Q: The target is the lysozyme inhibitor LprI N-terminal domain-containing protein from Alphaproteobacteria.

Target sequence: MALAQPQQVLRDGGESAAMHNAAYDRGLAESYTSPETIGEMLQCSALWQRWSDILGSSQDSAFVANLREELSAARAGIRHRYWQRQARRDMLEDSDLSYFDKMHARAESWADSQAAGYATGADSKN

Starting minibinder sequence: SMSDAEIRAYIFVMLLALLAKGKISAKKLKKKKEKDFPNDPRAREYLDAIIKALEEVEKEDKKRKQ

Backbone model:
Amino acid sequence: MALAQPQQVLRDGGESAAMHNAAYDRGLAESYTSPETIGEMLQCSALWQRWSDILGSSQDSAFVANLREELSAARAGIRHRYWQRQARRDMLEDSDLSYFDKMHARAESWADSQAAGYATGADSKN
Amino acid sequence: SMSDAEIRAYIFVMLLALLAKGKISAKKLKKKKEKDFPNDPRAREYLDAIIKALEEVEKEDKKRKQ
Repeated sequence: MALAQPQQVLRDGGESAAMHNAAYDRGLAESYTSPETIGEMLQCSALWQRWSDILGSSQDSAFVANLREELSAARAGIRHRYWQRQARRDMLEDSDLSYFDKMHARAESWADSQAAGYATGADSKN
Repeated sequence: SMSDAEIRAYIFVMLLALLAKGKISAKKLKKKKEKDFPNDPRAREYLDAIIKALEEVEKEDKKRKQ
């Protein structure tokens, strides 16, 4: 597939948003199940939190305005908090704070790595 | 062709979609790697690192239930 084919240098926020919207649509085509374990929920929560942070720091209003609603900062915050709550609920039911803390730290480190990779390269030029 | 930066951005947002609708297994992401990035060693390298992280979580879940 030529999803690599918004491969030219992104020159404005609208073009950048279109590439992001297409990537989101590509991912939607494959998902069939929800996160089921504390580790999976924490990975999901952490990644959405980093997306919310990325949008909150963006100075490119055209980029932000042209993102589909599902990728908005508000929606990212809702998803972050939802999965964090589900993971905490499961931790309380299992009475296993030690496992929760371990998996939380792992998810945070992983999400930080993803966000750092994004920050080095995804911004639209101009 | 996509720059390294564009590949990372694309993969990041694709992951958000996969996680928003459901979970992604390491096996499914391996299939998507071969389908979507058969000829891009940089994209494949980034996906391999993500796949390894998913496998580590899965392994820890199995170990915990023992």

A: All structures and binding outcomes here are computed predictions, not measurements.

Q: What does Y10→I + G22→Q do to the starting binder?

A: It is a predicted loss against the start, our initial reference. Binder Y10, in helix 1, rests on target M19, A23 and R26, while binder G22 makes a backbone hydrogen bond from the following loop to target T33. The mutant cannot be placed reliably, so its contacts are unknown. Losing either the broad ring or glycine's flexibility could be responsible.

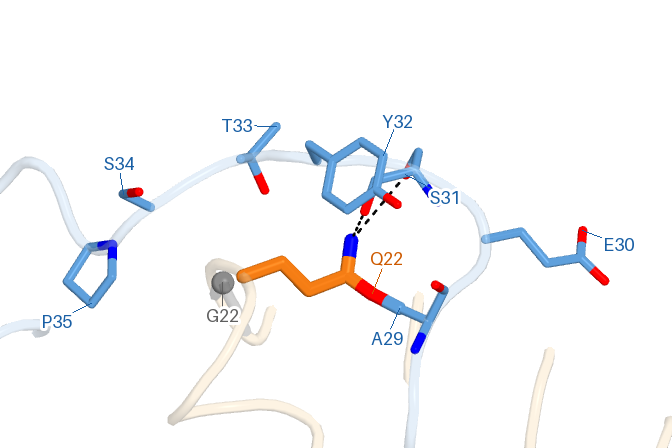
Binder G22→Q near target S31, Y32 and T33, with the old side chain gray, the new one orange and target residues blue. These views use one predicted model apiece and draw its polar contacts as dashes; the description keeps to bonds found in a majority of the models.

Q: How about M2→E + R64→K?

A: Computed binding goes down. Binder M2 has no steady partner, whereas R64, in helix 3, forms salt bridges with target D94 and D96 and leans on Y99. Lysine keeps the charge with a shorter reach, and glutamate adds a negative charge, but without a trustworthy mutant complex neither can be singled out.

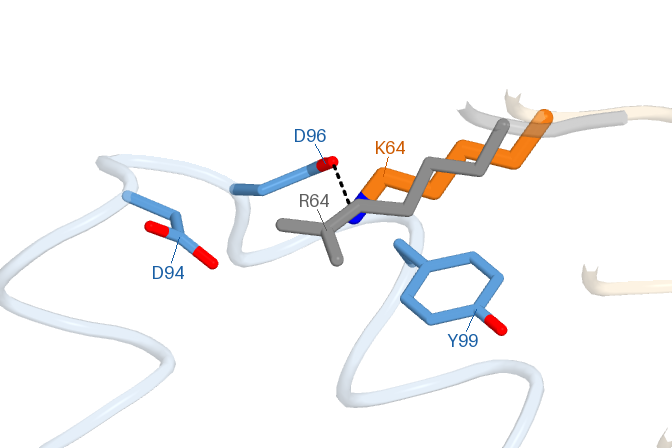
Binder R64→K beside target D94, D96 and Y99.

Q: And R8→T + L15→W?

A: This mutant scores below the reference. In helix 1, binder R8 touches target G117 and binder L15 touches target L47. No dependable arrangement emerges after the swaps. Threonine may be too short to replace arginine, or tryptophan too bulky for leucine's space.

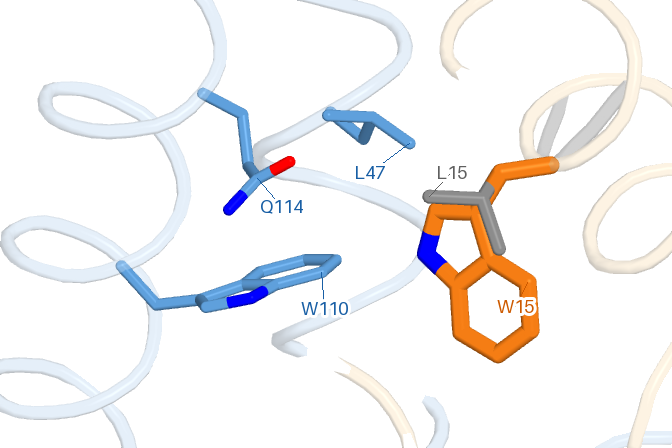
Binder L15→W with target L47, W110 and Q114.

Q: What happens with L16→G + R64→K?

A: The pair is predicted to diminish binding. Binder L16 nestles among target L47, W48 and W51, and binder R64 pairs with target D94 and D96. The mutant's placement is uncertain. Glycine removes a hydrophobic side chain and tends to destabilize helices, making it a plausible cause, though this mutant does not isolate it.

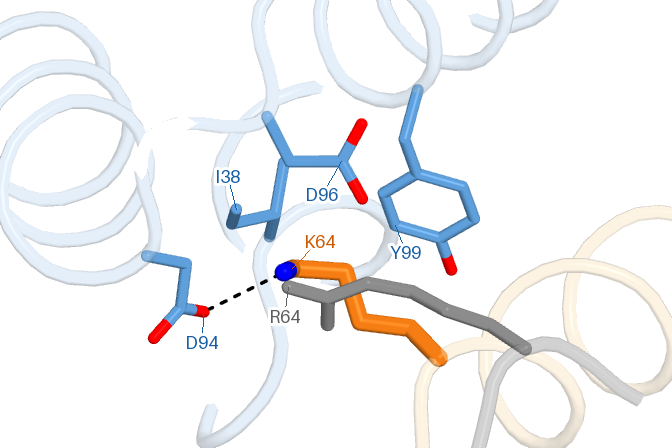
Binder R64→K amid target I38, D94, D96 and Y99.

Q: What about aromatic rings at those positions, L16→Y + R64→F?

A: That gives a poorer predicted binder, with no reliable view of its contacts. Tyrosine may crowd target L47, W48 and W51, where leucine sits in the reference, and it brings a hydroxyl into a nonpolar patch. Phenylalanine cannot replace arginine's salt bridges to target D94 and D96.

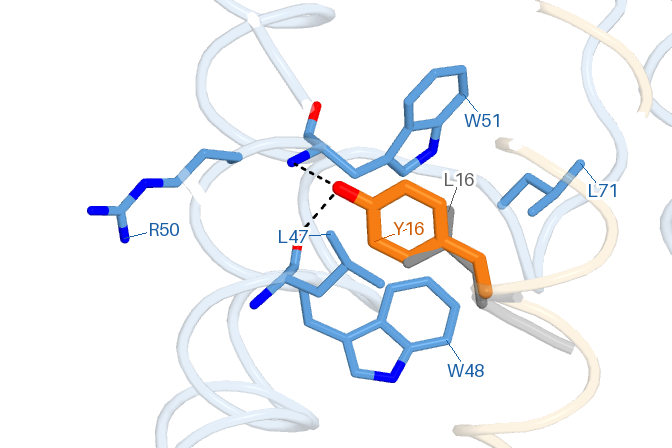
Binder L16→Y facing target L47, W48 and W51.

Q: How does A5→P + K32→F fare?

A: It is a predicted gain and becomes the reference. Binder P5 keeps alanine's contact with target G121 and adds target V9, near the start of helix 1, where proline is usually tolerated. In helix 2, binder K32 forms a salt bridge with target E30 but sits near positively charged R26. Phenylalanine lies against both, giving up the bridge and presumably relieving the repulsion. Either swap could carry the gain.

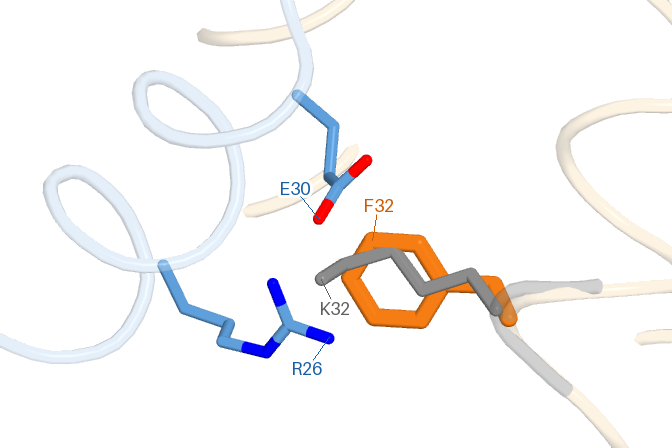
Binder K32→F alongside target R26 and E30.

Q: From there, what does E6→I + K23→T do?

A: Computed binding goes down. Binder position 6 trades a salt bridge with target R11 for contact with target L10. In the binder's loop, T23 still hydrogen-bonds to target T33 but lacks lysine's salt bridges to E36 and E40. Removing charge pairs at both sites probably costs more than the new contacts return.

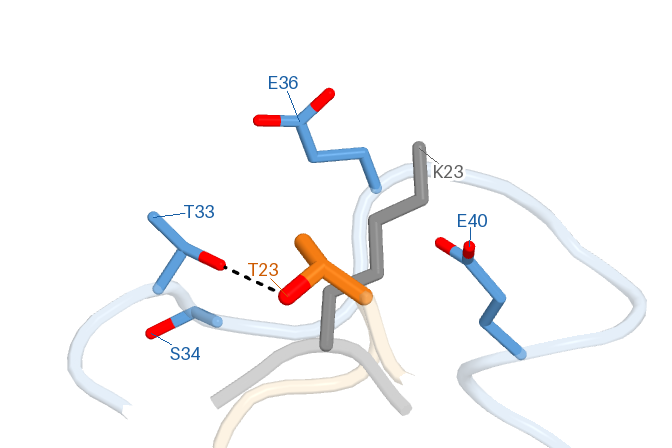
Binder K23→T near target T33, E36 and E40.

Q: And E6→N + Y10→M?

A: This is a large predicted loss. In the reference, binder E6 pairs with target R11, and binder Y10 covers target M19, A23 and R26. The mutant has no convincing bound arrangement. Losing a charge and a rigid ring together may loosen this end of helix 1.

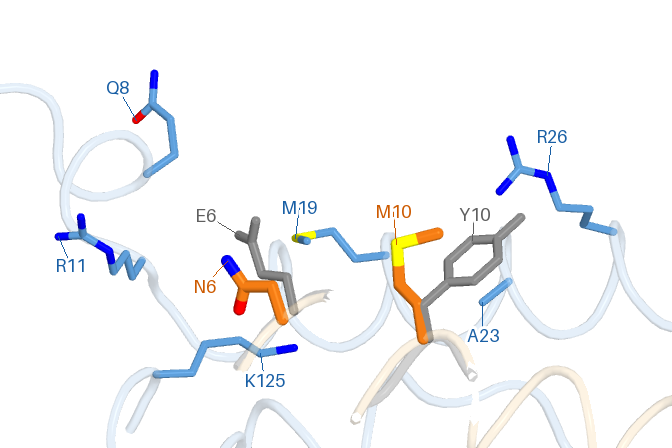
Binder E6→N + Y10→M with target R11, M19, A23 and R26.

Q: What comes of A9→S + A20→P?

A: The mutant scores below the reference. Binder S9 retains target Y118 and adds H20, while binder P20 touches target W48 just as alanine does. Binder Y10 loses target M19, but other contacts appear, so the interface offers no clear explanation. Proline late in helix 1 may strain the backbone, or serine may be too polar for its site.

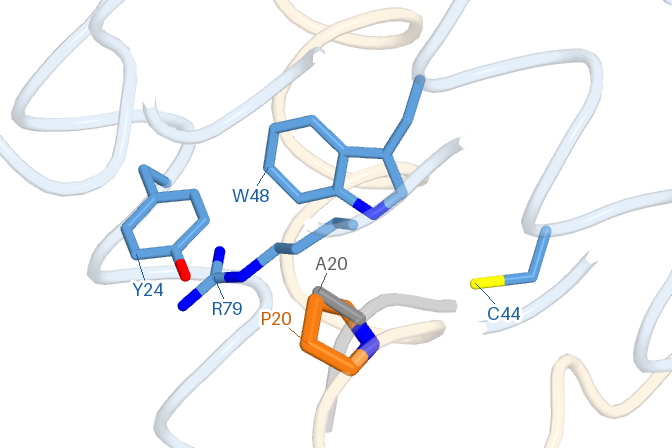
Binder A20→P among target Y24, C44, W48 and R79.

Q: What about A9→L + I50→L?

A: These swaps are predicted to diminish binding. Binder L9 reaches beyond target Y118 to M19, H20 and A122, while binder position 50 stays against target Q114. Meanwhile, binder Y10 loses target M19 and binder F32 loses target E30. The larger residue at position 9 may gain its contacts by displacing its neighbors.

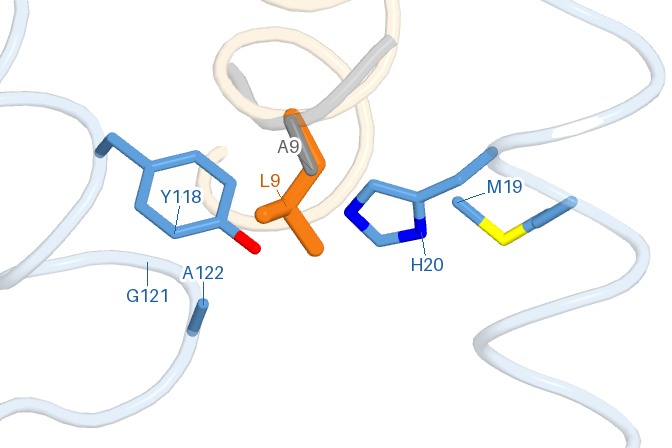
Binder A9→L beside target M19, H20, Y118 and A122.

Q: How does Y10→F + N39→D compare?

A: It is a poorer predicted binder, for reasons the contacts do not reveal. Binder F10 meets the same target residues as tyrosine, M19, A23 and R26, and binder loop position 39 has no lasting partner before or after. Either the missing hydroxyl or the added charge could matter.

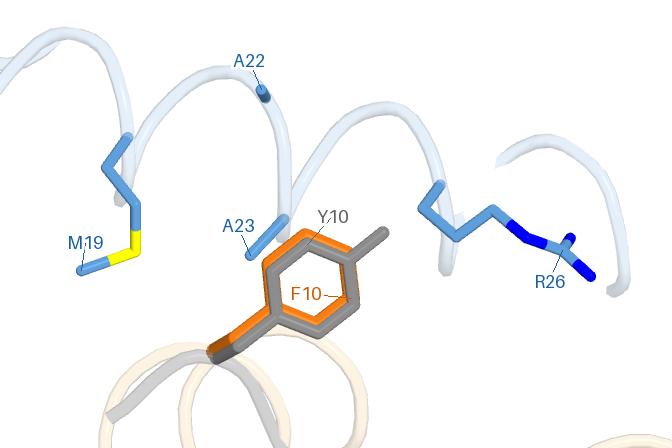
Binder Y10→F against target M19, A23 and R26.

Q: What does L19→A do alone?

A: Computed binding goes up sharply, and this mutant becomes the reference. Binder L19, late in helix 1, presses against target C44 and L47. Alanine keeps the C44 contact, and its backbone hydrogen-bonds to target W48 and W83. The backbones of binder L18 and A20 also gain hydrogen bonds, to target S31 and R79 respectively. The smaller side chain seems to let the helix end settle closer to these partners.

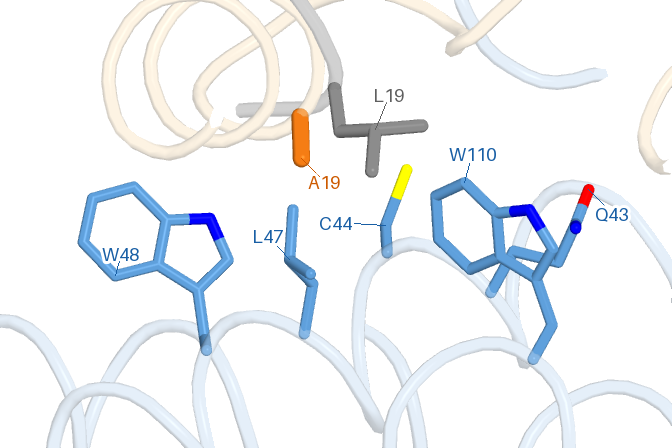
Binder L19→A with target C44, L47 and W48.

Q: And K35→R?

A: Predicted binding is essentially unchanged, so the reference keeps lysine. Binder K35, in helix 2, forms a salt bridge with target E30. Arginine instead lies against target R26 and hydrogen-bonds to its backbone. Both leave a positive charge near that target arginine, and the exchanged contacts apparently balance out.

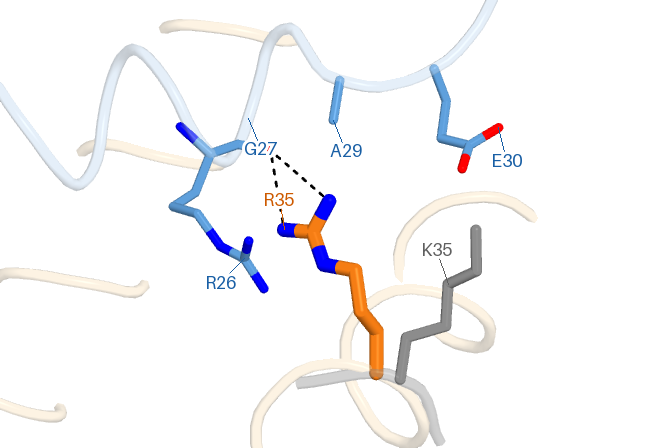
Binder K35→R near target R26 and E30.

Q: What happens with M14→F + K21→G?

A: The pair is predicted to boost binding, and both swaps enter the reference. Binder M14 touches target A23 and G27, whereas phenylalanine spreads across R26, G27 and E30. Binder position 21 only grazes the target either way, but glycine may ease the turn out of helix 1. Binder I24 gains target Q43 and L47, although some nearby backbone hydrogen bonds disappear. The swaps' contributions cannot be separated.

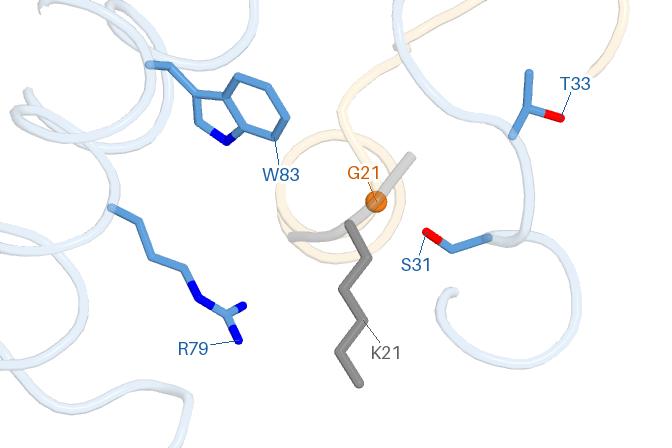
Binder K21→G near target S31, T33, R79 and W83.

Q: What about K23→E + I24→K in the loop?

A: This mutant scores far below the reference. Binder E23 makes a backbone hydrogen bond to target T33 but forfeits lysine's salt bridges with E36 and E40. Binder I24 fits against target Q43, C44, L47 and W110, while its replacement hardly reaches the target. Reversing a charge beside acidic residues and removing a hydrophobic anchor are both likely costs.

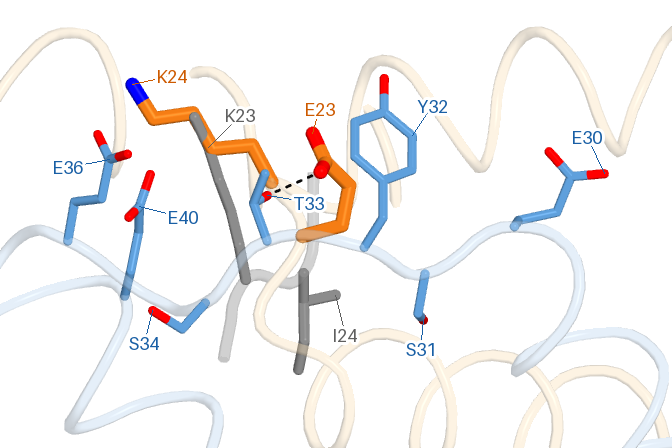
Binder K23→E + I24→K with target T33, E36 and E40.

Q: How does K23→P + D36→N fare?

A: It is a predicted loss. Binder P23 touches target P35 and E40 but cannot reproduce lysine's salt bridges. In helix 2, binder D36 has a salt bridge to target R26, which asparagine reduces to a hydrogen bond. Weaker charge pairing is a plausible reason, and proline may also constrain the loop.

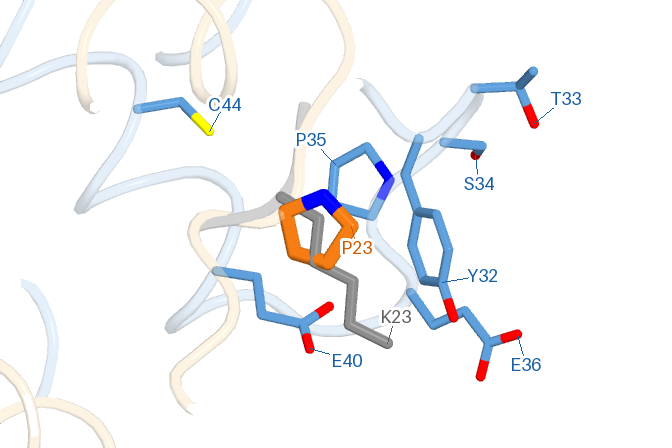
Binder K23→P beside target P35, E36 and E40.

Q: What does R64→K do by itself?

A: It scores about level with the reference, and arginine stays. Either side chain forms a salt bridge with target D96 and rests on Y99. This suggests that M2→E and L16→G drive the losses in their pairings with this swap, although those mutants have a different background.

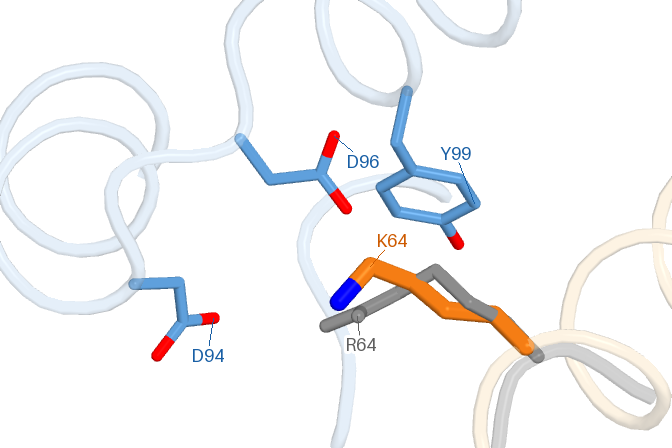
Binder R64→K facing target D94, D96 and Y99.

Q: And V13→I?

A: Computed binding holds roughly steady, and the reference retains valine. Binder V13 sits among target H20, A23, Y24 and L71. Isoleucine keeps them all and reaches target W51, so the site appears to accommodate an extra carbon without rewarding it.

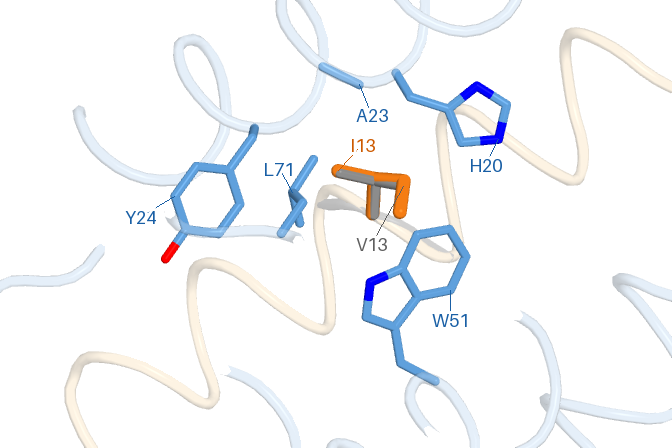
Binder V13→I among target H20, A23, Y24, W51 and L71.

Q: What about D36→W?

A: The swap is predicted to diminish binding. Tryptophan lies against target R26 in place of aspartate's salt bridge, and binder Y10 gains a hydrogen bond to the same arginine. These apparently do not make up for the negative charge, a reading that also fits the mutant containing D36→N.

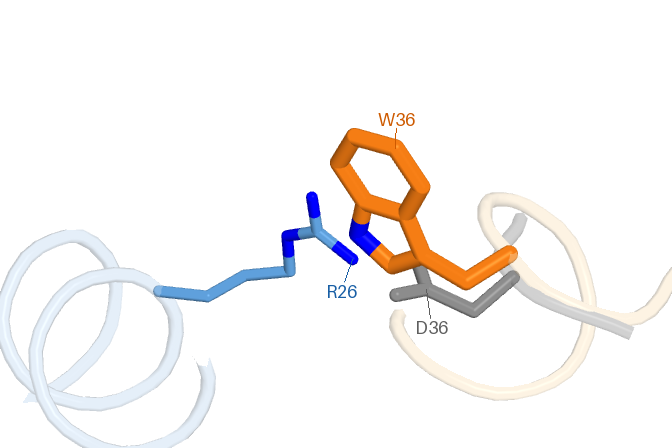
Binder D36→W next to target R26.

Q: Which design comes out best overall?

A: The one carrying A5→P + M14→F + L19→A + K21→G + K32→F, a far better predicted binder than the start.

Its sequence: SMSDPEIRAYIFVFLLALAAGGKISAKKLKKFKEKDFPNDPRAREYLDAIIKALEEVEKEDKKRKQ

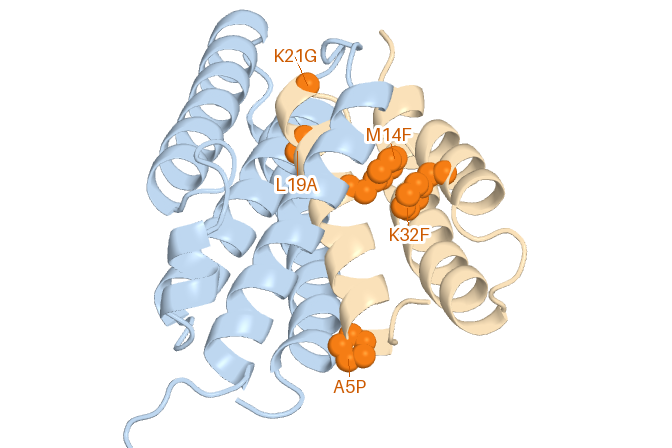
The whole final complex, with the target pale blue, the binder pale orange and side chains that differ from the start as orange spheres.

Q: What does this target want from a binder?

A: The predictions favor a hydrophobic helix 1 with bulk in particular places. Binder F12 and L16 meet the patch around target L47 and W51, binder Y10 covers target M19 and A23, and position 13 accepts valine or isoleucine. Alanine at binder position 19 has the clearest individual support. Binder P5 with F32, and F14 with G21, are supported only as pairs.

Around that core, the predictions favor a hydrophobic binder I24 and complementary charges: binder K23 facing target E36 and E40, binder D36 facing target R26, and arginine or lysine at binder position 64 facing target D96.

They disfavor replacing the acid at binder position 36. On the less direct evidence of paired swaps, they also argue against removing the binder's positive charge at 23, putting lysine at 24, replacing E6, Y10 or L16, enlarging A9, or placing proline at 20.